Researcher: The target is a FeoA family protein from Cellulomonas.

Target sequence: MDLSSVPTGAFARVLSVDLDEGPRVRLRELGVRPGGELRVTQRGAFGGLVVGVGADRFAVDASTAASIRVAPVVGPAAPAAGPTSPTGSPGGTP

Starting nanobody, numbered sequentially: QVQLVESGGGSVQAGGSLRLSCAASGYVSSIYLMGWFRQAPGKEREGVAALNIRRGRTYYADSVKGRFTVSLDNAKNTVYLQMNSLKPEDTALYYCAAKTDKFFPGFVEEFIDYWGQGTQVTVSA

Predicted complex (target, then binder):
């Protein structure tokens, strides 16, 4: 799947960053690289979204999101739909 | 510094048209994207339309596609929003927005670099 398919609040693990060298290097410097973990923190206009990696947050457009291939991250025992806020990750609170 | 000044807001009946203008001044060569957000009373600010200044590519929210057109006058550093077939749900305060970051060009409210003061659009039934 790609990053645009990750639900808001969910974590994902990066499989590949299929972008030109400039954007790809910039993302790698922020921790967006194969094996890296990121979180989609909100949606923006025109298919854009905000990505969190550690303490860093940045906004990507739809074409960038479509070029970042990911696998979903599911906790050790997939979190039950608990009392956690619908705005937070099931396995963690931001 | 960049300054953005909106104009062209007003009142119109449903089915009518308005054209908003956003004039950019100051360090305008730094701008990569310009566009429009709107905020209706009691609602969150939402993106409406945007234009990539350097490549001319345009973007629209699904709710306005086919009715609104964004365009650019490079000589005046002015972006226009032509709003046709207006509906009461288009009533909002419309804000011009500009973004300078070409590597992370997501059009997201908290990552906008410059905002205008807003111009009111009111569409009566």
């Amino acid at each position: 799947m790609d990053l645009s398919s990750v639900p808001t609040g969910a974590f994902a693990r990066v499989l590949s960053v299929d972008l030109d060298e400039g954007p790809r290097v910039r993302l790698r410097e922020l921790g967006v690289r194969p094996g890296g973990e990121l979180r989609v923190t909100q949606r923006g206009a025109f298919g854009g979204l905000v990505v969190g990696v550690g303490a860093d947050r940045f906004a990507v457009d739809a074409s960038t999101a479509a070029s970042i291939r990911v696998a979903p991250v599911v906790g050790p025992a997939a979190p039950a739909a608990g009392p956690t806020s619908p705005t937070g990750s099931p396995g963690g609170t931001p | 510094q960049v300054q953005l000044v909106e104009s062209g807001g007003g009142s119109v009946q449903a089915g009518g048209s308005l054209r908003l203008s956003c004039a950019a001044s100051g360090y305008v060569s730094s701008i990569y994207l310009m566009g429009w957000f709107r905020q209706a009373p009691g609602k969150e600010r939402e993106g409406v339309a945007a234009l990539n200044i350097r490549r001319g590519r345009t973007y629209y929210a699904d709710s306005v596609k086919g009715r609104f057109t964004v365009s650019l006058d490079n000589a005046k550093n002015t972006v226009y929003l032509q709003m046709n077939s207006l509906k009461p749900e288009d009533t909002a305060l419309y804000y011009c927005a500009a973004k300078t970051d070409k590597f992370f060009p997501g059009f997201v409210e908290e990552f906008i670099d410059y905002w205008g003061q807003g111009t009111q659009v009111t569409v009566s039934a």

Modeller: All structures and binding effects here are inferred by computation, not observed.

Researcher: I'm considering F103S+F111Y for the binder. Worth it?

Modeller: Probably not; predicted binding falls steeply. In the binder's CDR3, F103 rests against the target's helical G22, P23 and R26, and F111 covers its strand residues V50, R57, F58 and A59. The variant cannot be placed reliably, perhaps because one ring disappears and the other becomes more polar.

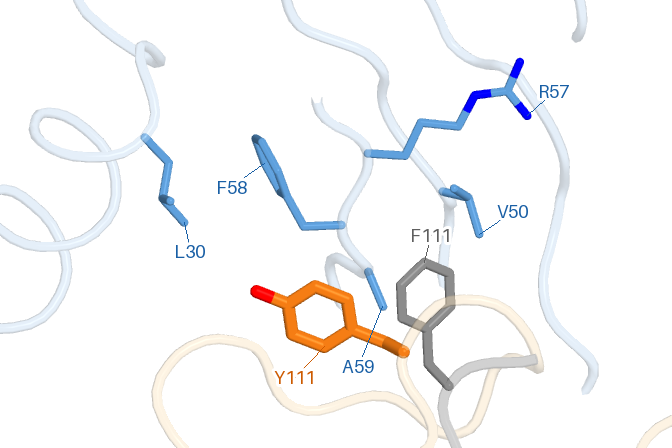
F111Y near target V50, R57, F58 and A59, with the old side chain gray, the new orange and target residues blue. Here and below, any dashes link polar atoms that lie close in one sampled model; some don't hold up in repeat predictions, and the text doesn't count them.

Researcher: Would swapping the incumbent for Y59D+F104I+G106N improve our hit?

Modeller: No, a large predicted setback, with no dependable pose. The incumbent's CDR2 Y59 meets target F46, its F104 meets target R26, L27, L30 and F58, and its G106 backbone hydrogen-bonds to target A59. Losing aromatic surface or crowding that backbone could be responsible.

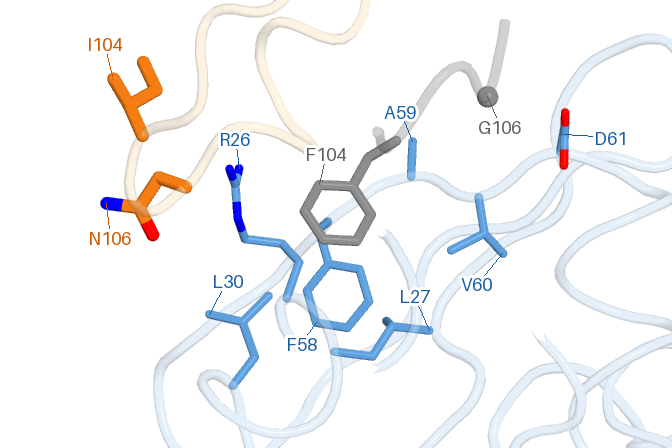
F104I+G106N overlaid on the earlier pose, near target L27, L30 and A59.

Researcher: Does Y59Q+F103G+F107Y retain, exceed or fall short of the incumbent's binding?

Modeller: It is predicted to fall far short, and its placement is uncertain. Binder F107 ordinarily lies against target A45 and F46, with a backbone hydrogen bond to A45. Tyrosine could preserve that, but the rings at binder 59 and 103 vanish too, so blame cannot be assigned.

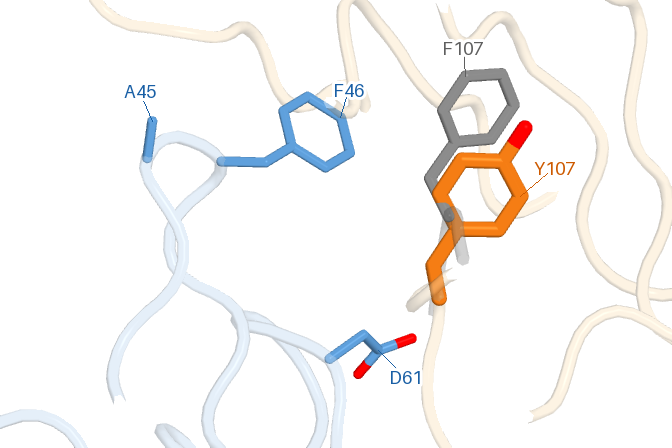
F107Y beside target A45 and F46.

Researcher: Is F103Y+E110D+F111H worth making?

Modeller: Probably not; a sharp drop in binding is expected, and no trustworthy pose emerges. Binder E110 forms a salt bridge with target R57 that the shorter aspartate may struggle to reach, while both replacement rings are more polar than phenylalanine.

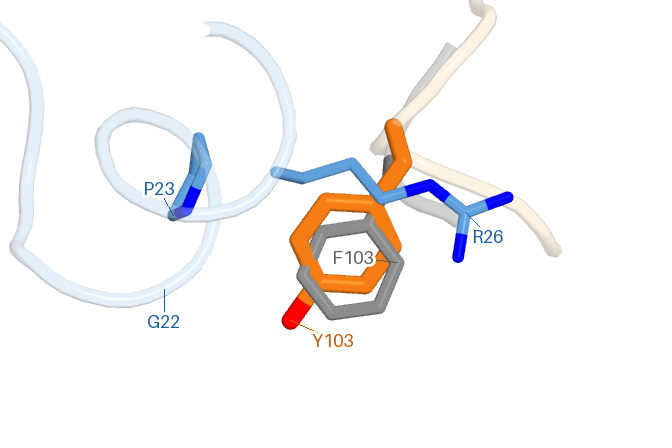
F103Y beside target G22, P23 and R26.

Researcher: Would Y32H+G106A improve on the incumbent?

Modeller: Yes, a large predicted improvement, making it the new incumbent. Binder A106 nestles against target A59, V60 and D61, replacing glycine's backbone hydrogen bond. Binder F104 trades target F58 for V60 and T64, and binder P105 loosens from target D61. The methyl plausibly fills a small space and steadies the loop. CDR1 position 32 has no lasting contact either way, though it could contribute indirectly.

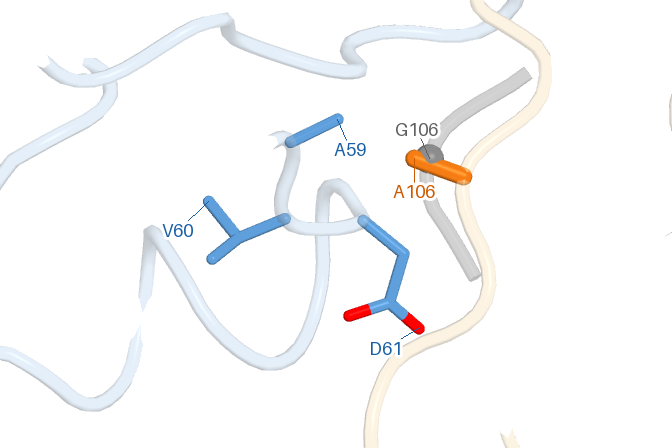
G106A beside target A59, V60 and D61.

Researcher: Does N52Y+R57T+K99V retain, exceed or fall short of that?

Modeller: It exceeds it in predicted binding and takes over as incumbent. In CDR2, binder Y52 hydrogen-bonds to target D61, which the shorter asparagine did not engage, and binder V108 gains contact with target G48. Binder positions 57 and 99 stay out of steady contact. Tyrosine's reach is a likely explanation, but it isn't isolated.

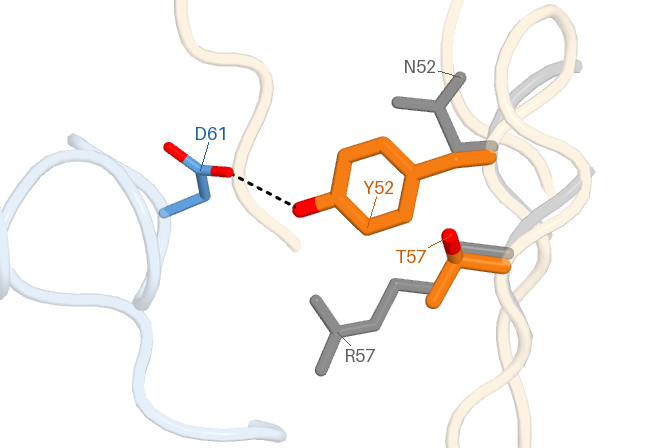
N52Y+R57T, with target D61.

Researcher: How about Y59G+F107L+F111W? Worth it?

Modeller: Probably not; binding is predicted to fall heavily. Binder G59 only grazes target F46. Binder L107 keeps the backbone bond and the F46 contact but no longer nestles against target A45, and binder A106 loses target A59. Binder W111 keeps phenylalanine's partners, so thinner coverage around the target's A45 and F46 may be the cost.

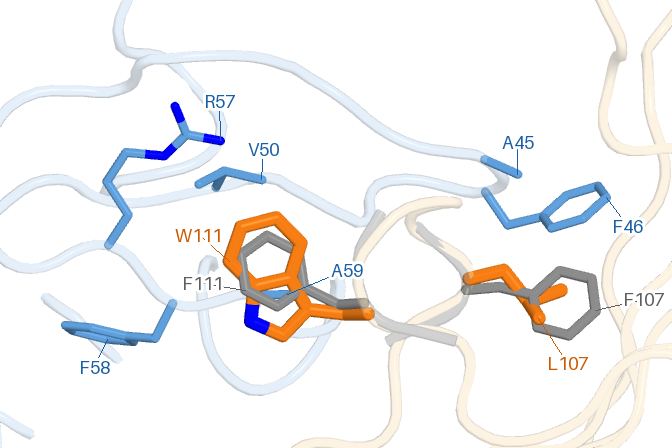
F111W+F107L, with target A45, F46, V50, R57, F58 and A59.

Researcher: Would V28T+K102P be an upgrade?

Modeller: No, the predicted change is lateral, so the incumbent stays. Neither binder position, in CDR1 and CDR3 respectively, holds onto the target before or after. Binder F104 picks up target P23, with no evident benefit.

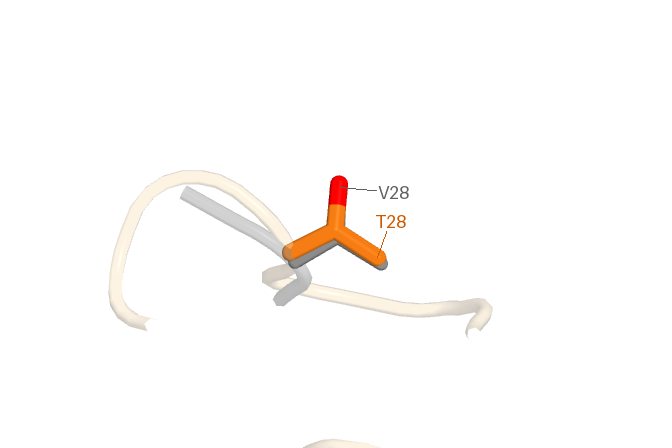
V28T, with no target residue close enough to draw.

Researcher: Where does Y52V+Y59G stand against the incumbent?

Modeller: Its predicted binding falls short. Binder V52 cannot hydrogen-bond to target D61, and binder G59 has no side chain to cover target F46. Both CDR2 contacts fade together, so their separate values are unknown.

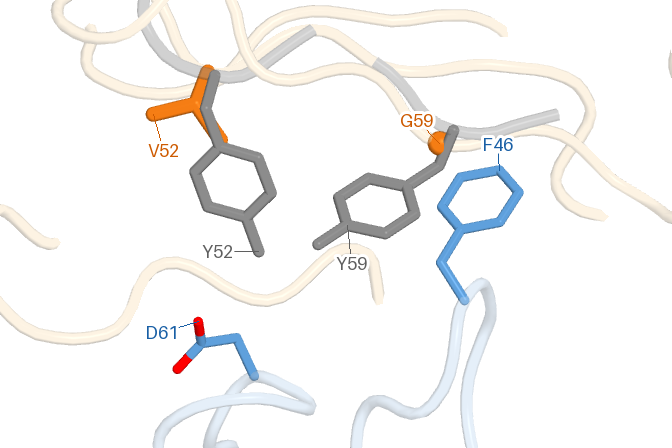
Y59G+Y52V, with target F46 and D61.

Researcher: Is F104W+F107H+F111D worth trying?

Modeller: Probably not; predicted binding collapses, leaving no reliable pose. Tryptophan may crowd binder F104's place among target L27, L30 and V60. Histidine adds polarity beside target F46, and aspartate puts charge against the largely hydrophobic patch around target V50.

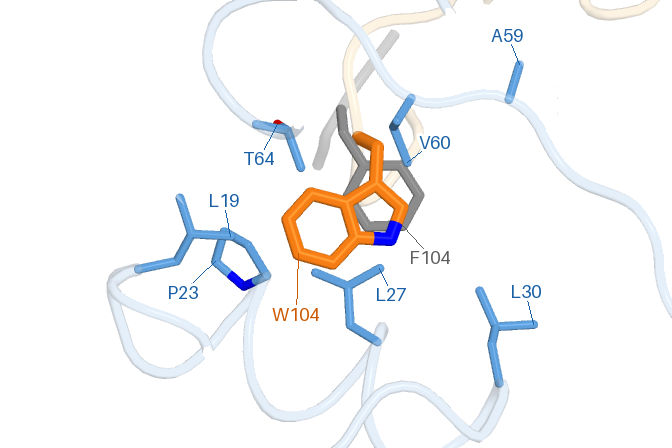
F104W overlaid on the earlier pose, near target L27, L30, V60 and T64.

Researcher: Would switching to L33A+T57I improve our hit?

Modeller: No, a sideways move in predicted binding; the incumbent remains. Neither position contacts the target steadily, before or after. Binder Y52 still touches target D61 but loses its hydrogen bond, while binder R55 gains one to target S63. Binder F37 replaces F107 in pressing against target A45. These exchanges may cancel out.

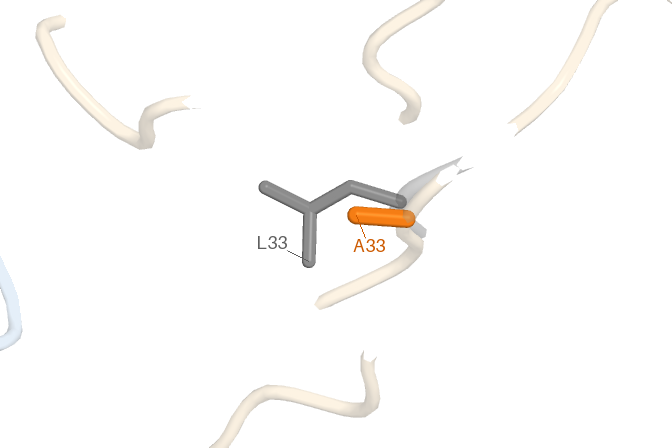
L33A, with no target residue near enough to show.

Researcher: Does Y59K+F103L retain, exceed or fall short of the incumbent's binding?

Modeller: It falls well short in the prediction. Binder K59 still reaches target F46, but binder L103 touches target R26 and L30, abandoning G22 and P23. Binder F104 gains target P23, V108 shifts from target A59 to V50, and Y52 loses its bond to target D61. Flexible chains may seat the binder less well than flat rings.

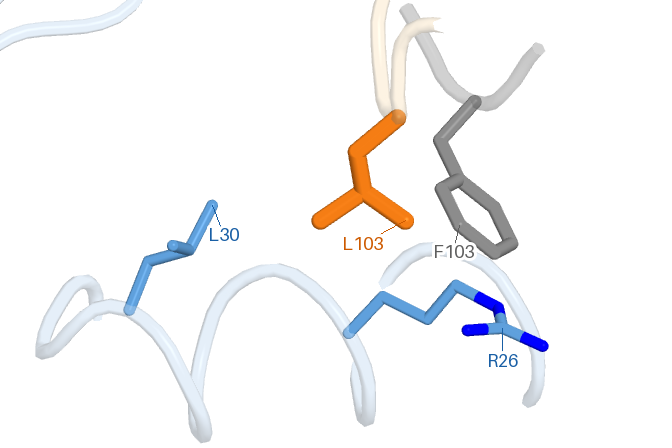
F103L near target R26 and L30, with the old binder overlaid on the new pose.

Researcher: What about R55L+Y59W+P105L? Worth it?

Modeller: Probably not; a steep loss of binding is predicted, with no settled pose. Binder R55 had no stable contact, and P105 only brushed target D61. Proline may nevertheless shape CDR3, and tryptophan may be too bulky beside target F46.

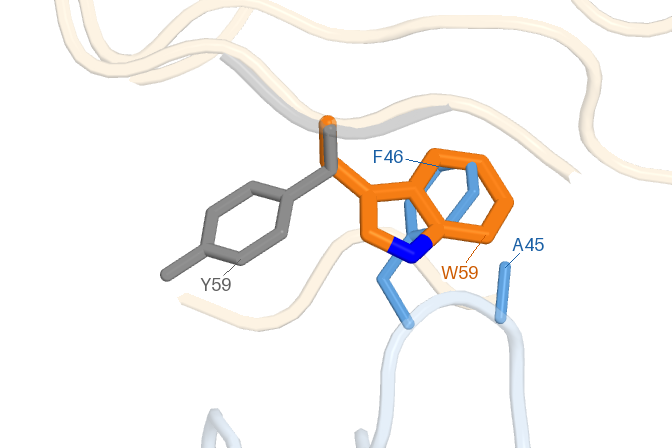
Y59W overlaid on the earlier pose, near target A45 and F46.

Researcher: Would Y52I+A106G improve on the incumbent?

Modeller: No, a major predicted setback. Binder I52 loses target D61, G106 only skims target A59, V60 and D61, and V108 moves from target G48 to V50. The drop exceeds that of Y52V+Y59G, which also removes binder Y52, suggesting that alanine's methyl matters.

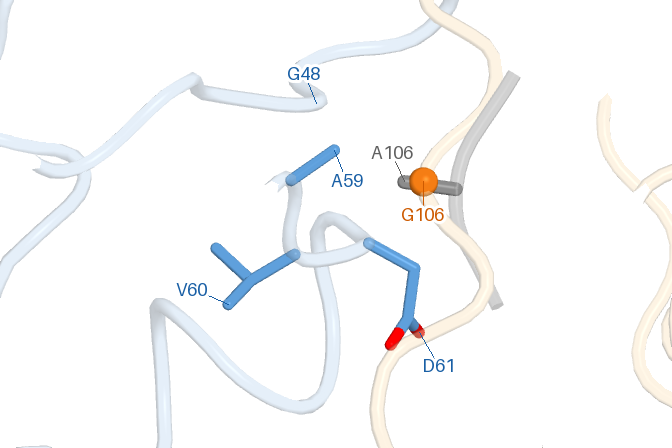
A106G beside target A59, V60 and D61.

Researcher: How does A50I+R55G+F103S compare?

Modeller: It is expected to bind far more weakly, and cannot be positioned with confidence. Binder A50 sits against target F46, where isoleucine may not fit. Glycine could loosen CDR2, and serine cannot replace binder F103's ring along the target helix.

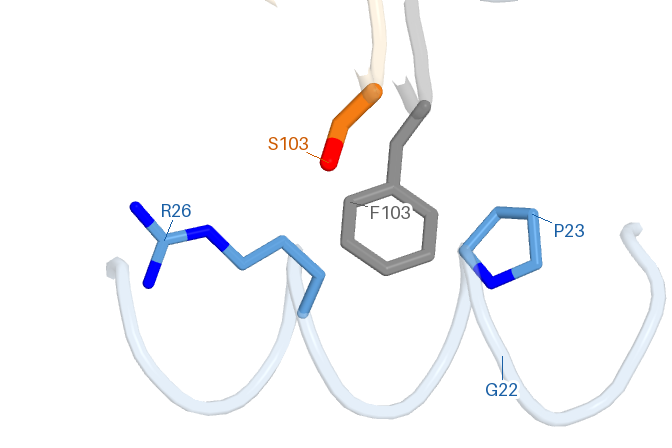
F103S beside target G22, P23 and R26.

Researcher: Is F104Y+E110T worth it?

Modeller: Probably not; predicted binding drops sharply. Binder Y104 keeps target L27, V60 and T64 and gains P23, but loses R26 and L30. Binder T110 gives up the salt bridge to target R57 and merely grazes target Q42. Either the hydroxyl in a greasy site or the missing charge could explain it.

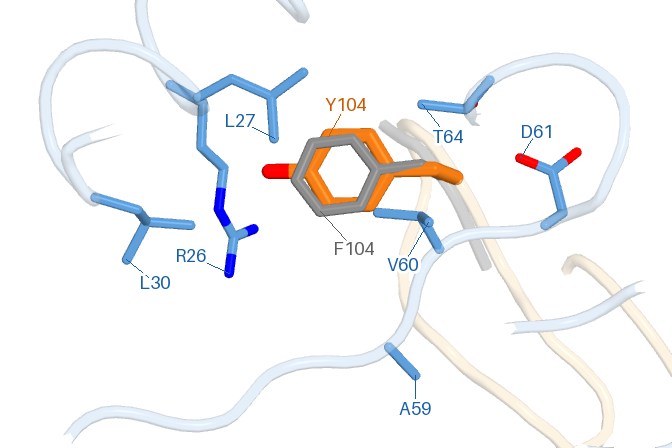
F104Y among target R26, L27, L30, V60 and T64.

Researcher: Would F107Y+F111V make a better hit?

Modeller: No, a large predicted setback, with no credible pose. Valine probably cannot span target V50, R57, F58 and A59 as binder F111 does, and tyrosine's hydroxyl may be unwelcome near target A45 and F46.

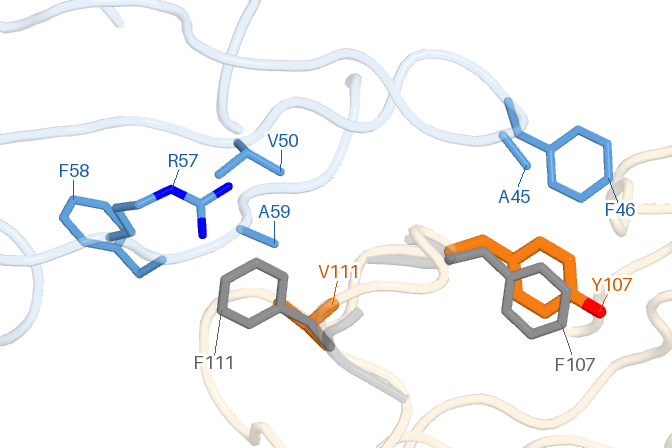
F107Y+F111V overlaid on the earlier pose, near target A45, F46, V50 and F58.

Researcher: Which design is best overall?

Modeller: The one carrying Y32H+N52Y+R57T+K99V+G106A, with a confidently modelled interface and far better predicted binding than the start.

Final sequence: QVQLVESGGGSVQAGGSLRLSCAASGYVSSIHLMGWFRQAPGKEREGVAALYIRRGTTYYADSVKGRFTVSLDNAKNTVYLQMNSLKPEDTALYYCAAVTDKFFPAFVEEFIDYWGQGTQVTVSA

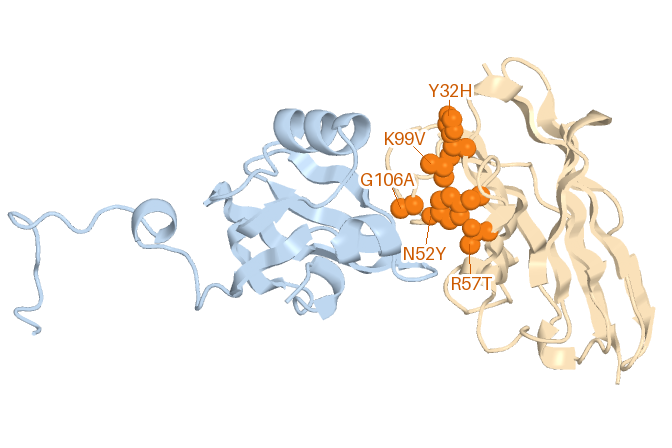
The final complex, with the target pale blue, the binder pale orange and side chains differing from the start as orange spheres.

Researcher: What does this target want from a binder?

Modeller: The predictions favor a hydrophobic CDR3 rich in phenylalanine: F103 along the target's G22, P23 and R26, F104 among its L27, L30 and V60, F107 against its A45 and F46, and F111 over its V50, F58 and A59. They also favor a small alanine at binder 106, with V108 near target G48 and an acidic E110 reaching target R57. In CDR2, they favor A50 and Y59 against target F46, and Y52 reaching target D61, although that hydrogen bond appears replaceable.

They argue against shrinking, enlarging or adding polarity to the phenylalanines, stripping the CDR2 tyrosines, or returning binder 106 to glycine. Every variant changes several residues, so these preferences for individual positions remain inferences.